# Reshaping a minibinder against a VRR-NUC domain protein

We began with a 68-residue minibinder that laid two helices across the strands, loops and neighbouring helices of its target, a VRR-NUC domain-containing protein from Actinomycetes. Every structure and binding change here was predicted by computer, not observed in an experiment.

Target sequence: MVVVEEVTVVRAEEYAQMMAAGMSEDDFQRQVERLAESLGWKVYHTHDSRRSHRGWPDLVLGRRGRVLFRELKTMQGRTTPDQKKWLELLNAAGHDAAVWRPVQWFDRTIERELT

Starting binder: SKEKKELLKDLYDFIEFLLDIIREVAEEEEEAEEDEDEEDEEDDREFRSSLFSTAFSFYSMKLSIMNQ

A model of the two together, with the target as the first chain:
Amino acid sequence: MVVVEEVTVVRAEEYAQMMAAGMSEDDFQRQVERLAESLGWKVYHTHDSRRSHRGWPDLVLGRRGRVLFRELKTMQGRTTPDQKKWLELLNAAGHDAAVWRPVQWFDRTIERELT
Amino acid sequence: SKEKKELLKDLYDFIEFLLDIIREVAEEEEEAEEDEDEEDEEDDREFRSSLFSTAFSFYSMKLSIMNQ
Repeated sequence: MVVVEEVTVVRAEEYAQMMAAGMSEDDFQRQVERLAESLGWKVYHTHDSRRSHRGWPDLVLGRRGRVLFRELKTMQGRTTPDQKKWLELLNAAGHDAAVWRPVQWFDRTIERELT
Repeated sequence: SKEKKELLKDLYDFIEFLLDIIREVAEEEEEAEEDEDEEDEEDDREFRSSLFSTAFSFYSMKLSIMNQ
């Protein structure tokens, strides 16, 4: 079929969205951490802090002088006002802070940011 | 004001969290000193330096807010 390749590309994007929509936060976090560590990043969870504070990004990642702050959300999860405040504070201070969602895992955006 | 005091507390707590990470990395380096090569030591030093710079920028922001 002449159009099989184009149909395959559209279905791959739809498939990535379907897989992303079903990915739990725990699964997403484990995949991100495993990839980051395999690429030489140190990964620290803000949840492990005894200071545990509302709205802090979930992860601090570091490699060769780069530090990333990342809030992990499911595809359905909403960024709270406190989370938005912290992302804005970090970016205003000149740091790299953003939200990651599972669609960025499946479309390889996260891999590219970590590479 | 109440909002100002809460922001200053939030900044203090986050700075202390970053310093906790720095101390943890330093402790890991001491435990692995015999087996760690030069590249691993340089990476850890760069990570600690970047986190310290991050903590310093938040400390400077905290001071600026306190002086308003």

On the binder's first helix, F14, F17 and I21 covered a hydrophobic stretch including target Y44, W56, V60, F69 and W86, while binder E16 and D20 formed salt bridges with target R51. On the second helix, F47 lay against target K42, Y44 and G62, and binder F58 met target L90.

Each design mutated the best binder so far, which I'll call the parent sequence.

## 1. F17M/S57E

F17M/S57E gave a predicted loss. Binder F17 had rested against target T46, S49, W56 and V60, and binder S57 had hydrogen-bonded to target H95. The new design could not be placed reliably, so we could not separate the effect of removing a ring from that of adding a charge.

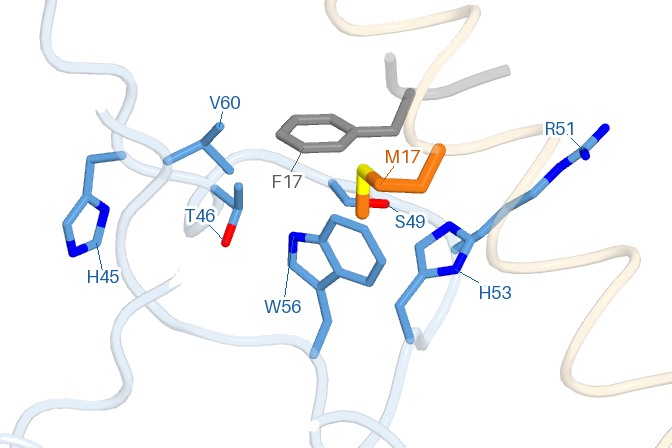
F17M, with the old side chain in gray, the new one in orange, and target residues including T46, W56 and V60 in blue. The close-ups each come from a single predicted structure, whose polar contacts are dashed; the discussion ignores those that don't recur across predictions.

## 2. D43N/E46L

D43N/E46L came out ahead in the prediction and became the parent sequence. Binder E46 had only grazed the target loop at R64 and G65, whereas leucine settled against both. Binder position 43 stayed at the fringe. Elsewhere, binder E28 gained a hydrogen bond to target Y44, and binder S57 lost its bond to target H95. Closer loop packing plausibly helped, though neither mutation was tested alone.

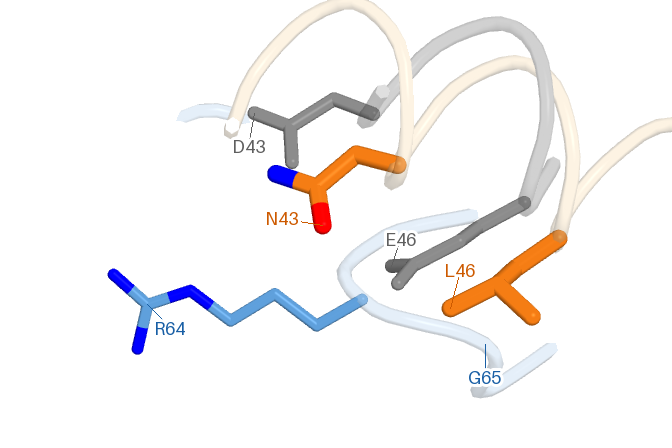
D43N/E46L beside target R64 and G65.

## 3. F17Q/E39S

With F17Q/E39S, the design ranked far lower, and no dependable binding mode emerged. A polar amide replaced the ring beside target W56 and V60, and serine could not keep binder E39's salt bridge to target R64. Either change could have been costly.

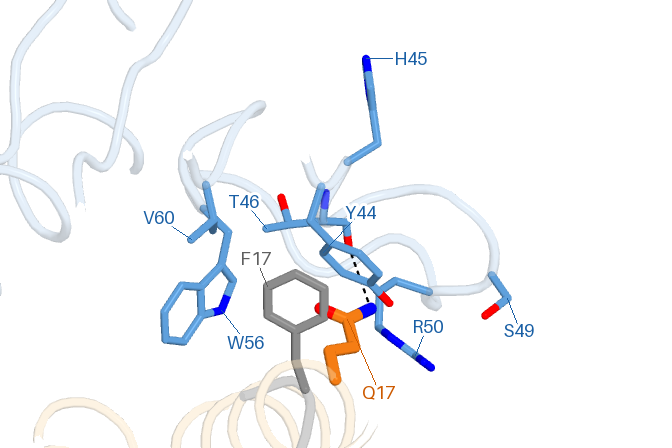
F17Q near target T46, S49, W56 and V60.

## 4. L11F/I21W

L11F/I21W brought a large predicted loss. Binder L11 had just brushed target W86, while binder I21 had fitted against target Y44 and V60. Both side chains grew, so crowding was a reasonable guess, but the complex was too uncertain to show it.

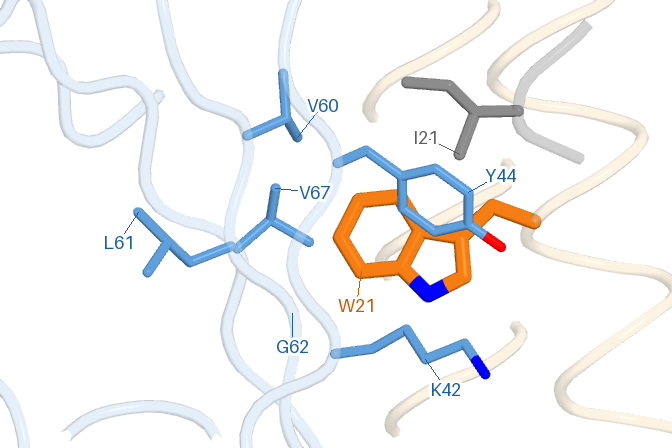
I21W beside target Y44, V60 and V67.

## 5. E28Q

E28Q came out behind in the prediction. The glutamate had hydrogen-bonded to target Y44, while glutamine only skimmed target K42 and Y44. A carboxylate was probably the better acceptor for the tyrosine hydroxyl, and recovering the bond from binder S57 to target H95 did not compensate.

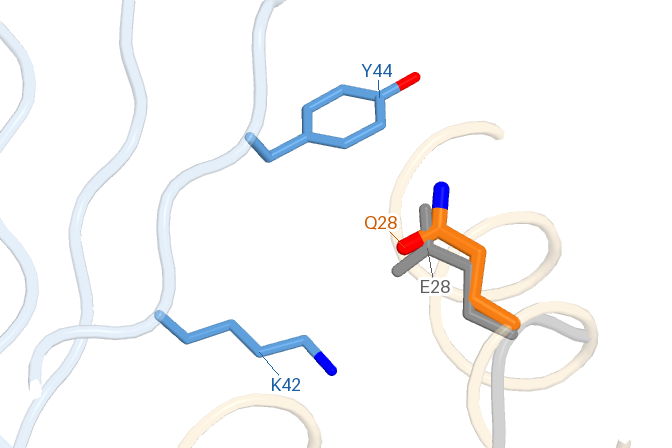
E28Q near target K42 and Y44, with the old binder laid onto the new pose.

## 6. F58D

F58D ranked far below the parent sequence. The phenylalanine had nestled against target W86, L89 and L90, and with aspartate the binder had no clear placement. A short, charged side chain presumably could not cover that greasy helical surface.

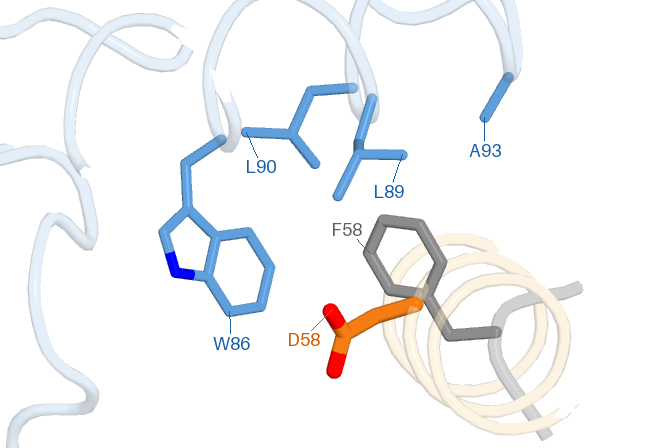
F58D facing target W86, L89, L90 and A93.

## 7. L46D/F47L

Under L46D/F47L, the modelled interface deteriorated. Binder D46 made a salt bridge with target R64 but let go of G65. Leucine at binder position 47 still touched target K42 and G62 but no longer reached Y44, V60 or V67, and binder E28 lost its hydrogen bond. New polar contacts apparently could not repay the lost packing.

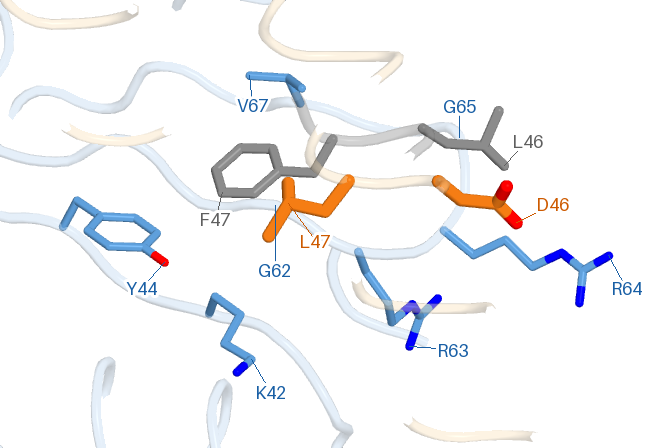
L46D/F47L among target K42, Y44, G62, R64 and V67.

## 8. F17V/L18W

F17V/L18W produced a large predicted loss. It shortened the side chain lying against target W56 and V60, and enlarged one that had scarcely reached target F69. That may have left a gap beside a clash, though there was no trustworthy structure to check.

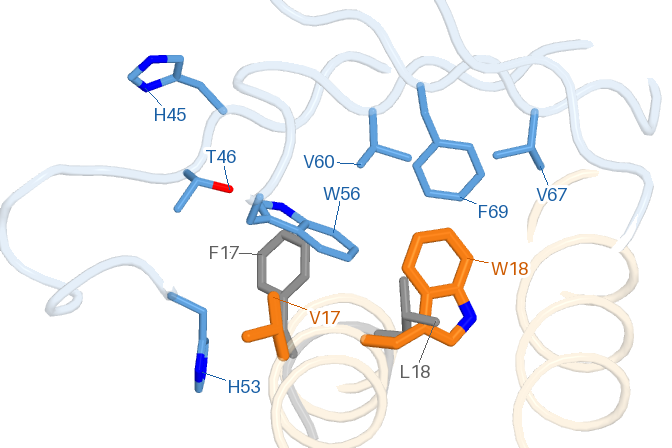
F17V/L18W near target T46, W56, V60 and F69.

## 9. D13N/F47L

D13N/F47L fell far behind in the prediction, with its placement unresolved. Binder D13 had leaned on target W56, and binder F47 had spanned the target's strands. Both designs containing F47L had now lost, which suggested that the ring mattered, without isolating it.

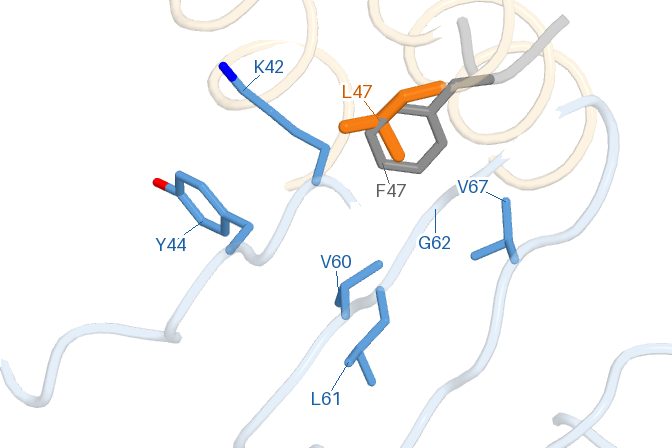
F47L over target K42, Y44, V60, G62 and V67.

## 10. L51V

L51V left the ranking essentially unchanged, and the parent sequence stayed. Leucine had touched target V67, whereas valine found no lasting partner and the binder sat differently. That contact seemed dispensable, although the shift complicated the comparison.

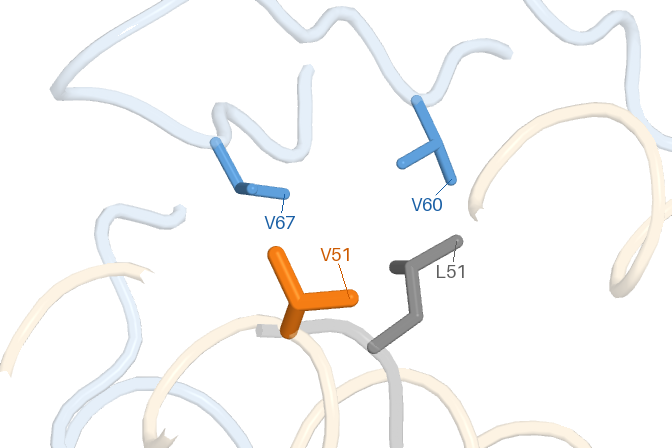
L51V near target V60 and V67.

## 11. F17M/V25I

F17M/V25I gave a predicted gain and was carried forward. Binder M17 kept target T46 and W56 but gave up S49 and V60, while binder I25 stayed against target Y44. Binder L18 and F47 picked up target F69 and L61, respectively, and binder L51 left target V67.

Recall that F17M had lost alongside S57E, on an earlier parent sequence. Here, flexible methionine and the larger isoleucine may have let the helices settle better, but the credit belonged to the pair.

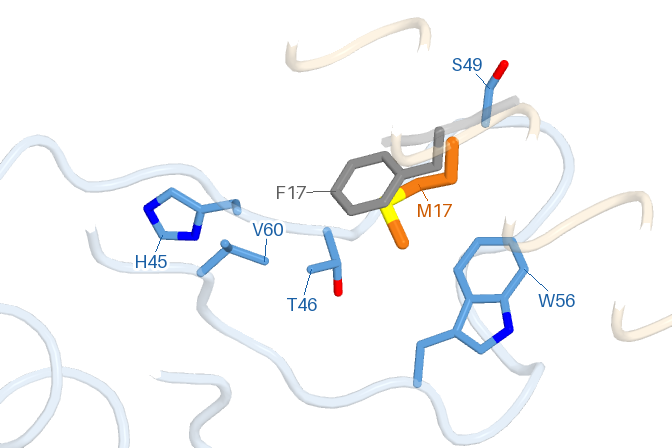
F17M beside target T46, S49, W56 and V60.

## 12. I25W

With I25W, the modelled interface deteriorated sharply. Tryptophan reached target K42 and V43 as well as Y44. However, binder E28 traded its hydrogen bond to target Y44 for a salt bridge to K42, and binder E39 and D44 lost their bridges to target R64 and K42. The bulky ring seemed to gain contacts at its neighbours' expense.

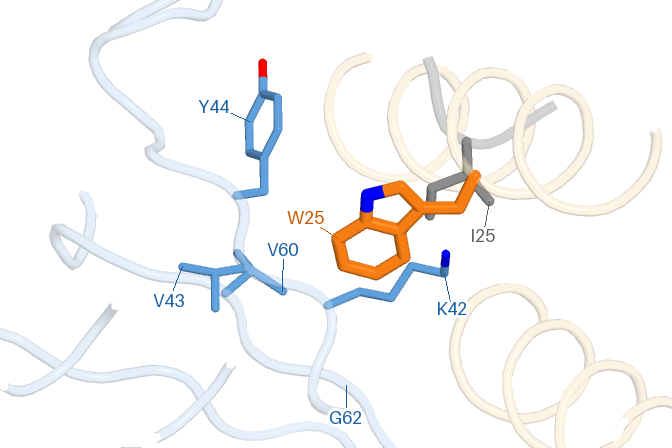
I25W against target K42, V43 and Y44.

## 13. T54I

T54I brought a large predicted gain and became the parent sequence. Threonine had touched target F69 and H95, and isoleucine kept both and added V67. Binder S57 regained its hydrogen bond to target H95, while binder L46 slipped off target G65. Isoleucine branches like threonine but has hydrocarbon in place of the hydroxyl, which likely suited this largely nonpolar patch.

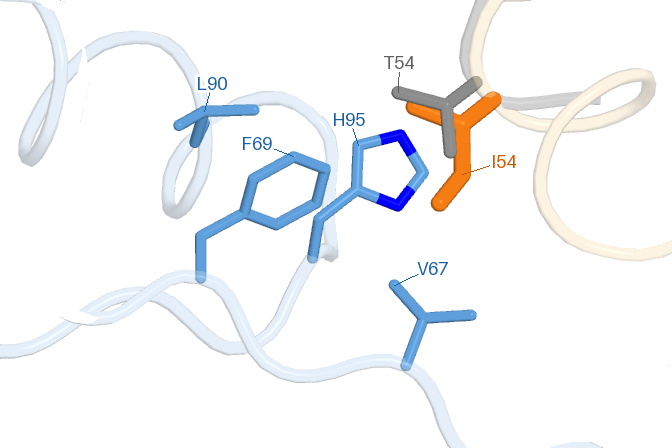
T54I among target V67, F69, L90 and H95.

## 14. E16F

E16F ranked far lower. Glutamate had lain along target R51 and paired with its charge, while phenylalanine held no stable contact. Binder D13, I21 and I25 also lost packing against target W56, V60 and Y44, respectively, so the disturbance appeared to spread along the helix.

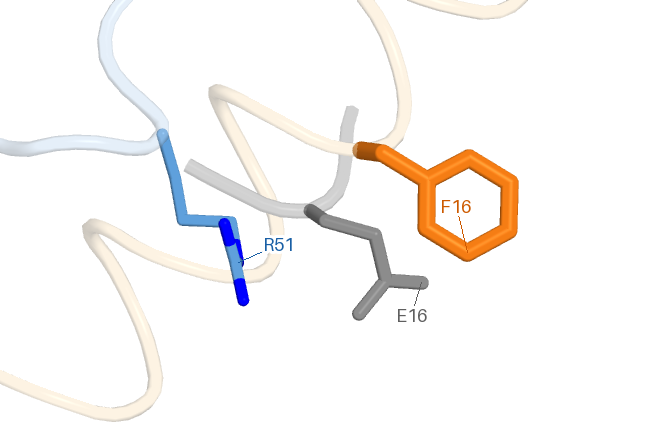
E16F beside target R51.

## 15. E28L

For E28L, the prediction was a loss. Leucine could not hydrogen-bond to target Y44 and found no steady partner. Binder E24 took over that bond, but binder D13, M17 and I21 each shed some packing. Together with E28Q, this pointed to a preference for glutamate here.

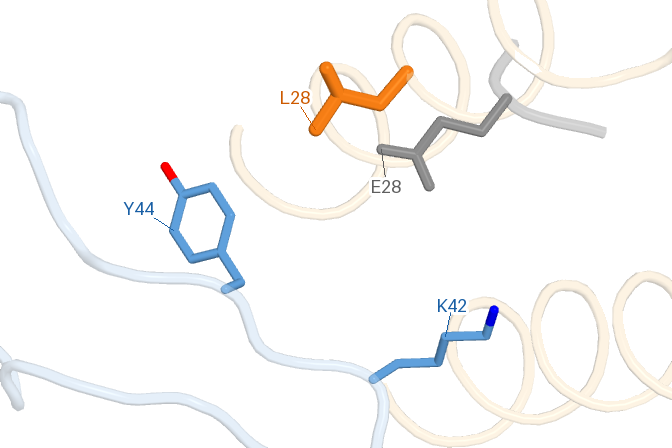
E28L near target K42 and Y44.

## 16. E16Y

E16Y came out behind in the prediction. Tyrosine made only glancing contact with target R51, and the salt bridge disappeared with no other contacts changing. As with phenylalanine, a ring seemed a poor substitute for the negative charge.

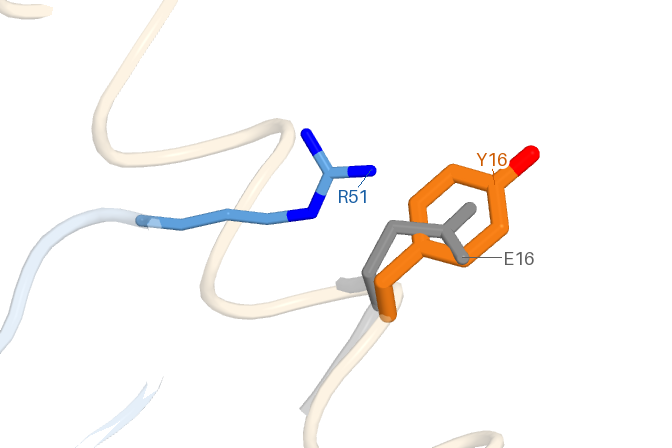
E16Y beside target R51.

## 17. I25L/F47D

I25L/F47D led to a large predicted loss and no credible docked arrangement. Binder I25 had rested on target Y44, and binder F47 had covered target K42, Y44, V60, L61, G62 and V67. Putting a charge on that surface was the likelier culprit, though I25L may have contributed.

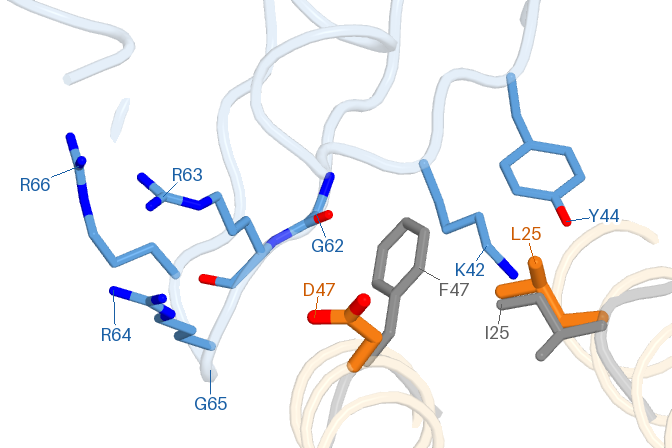
I25L/F47D laid onto the earlier design's pose, near target K42, Y44, G62 and R64.

## What this target wants from a binder

The best was design 13, which carried F17M/V25I/D43N/E46L/T54I. It ranked far higher than the start, with a confidently predicted interface.

Final binder: SKEKKELLKDLYDFIEMLLDIIREIAEEEEEAEEDEDEEDEENDRLFRSSLFSIAFSFYSMKLSIMNQ

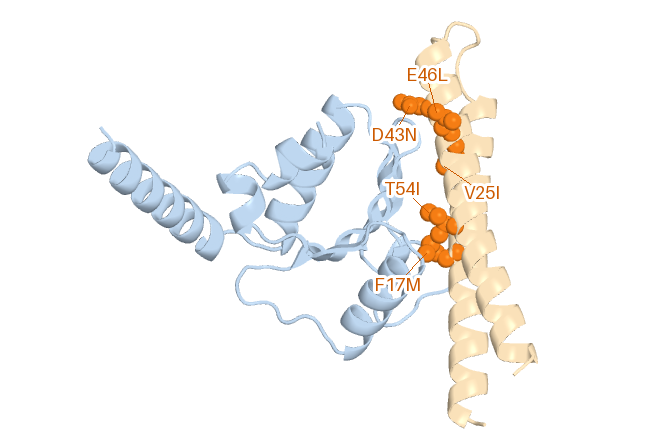
The final complex, with the target in pale blue, the binder in pale orange and side chains differing from the start as orange spheres.

So what did the predictions favor? At the centre, they favored a hydrophobic face: binder F14 against target W56, F69 and W86, binder F47 across the strands, and binder F58 against target L89 and L90. Medium-sized nonpolar side chains filled in around those rings. Binder I54, against target V67 and F69, was the clearest single gain. Binder M17, I25 and L46 arrived in paired mutations, so their individual value remained uncertain.

Around the rim, the predictions favored matched polar partners: binder E16 and D20 at target R51, binder E28 at target Y44, and binder E39 and D44 at target R64 and K42. Of these, single mutations supported the glutamates at 16 and 28.

The changes to avoid, by these predictions, were a charge at binder position 58, tryptophan at 25, and neutral replacements at 16 or 28. Paired mutations also cautioned against shrinking binder F47, putting glutamine or valine at 17, and adding large rings at 11, 18 or 21.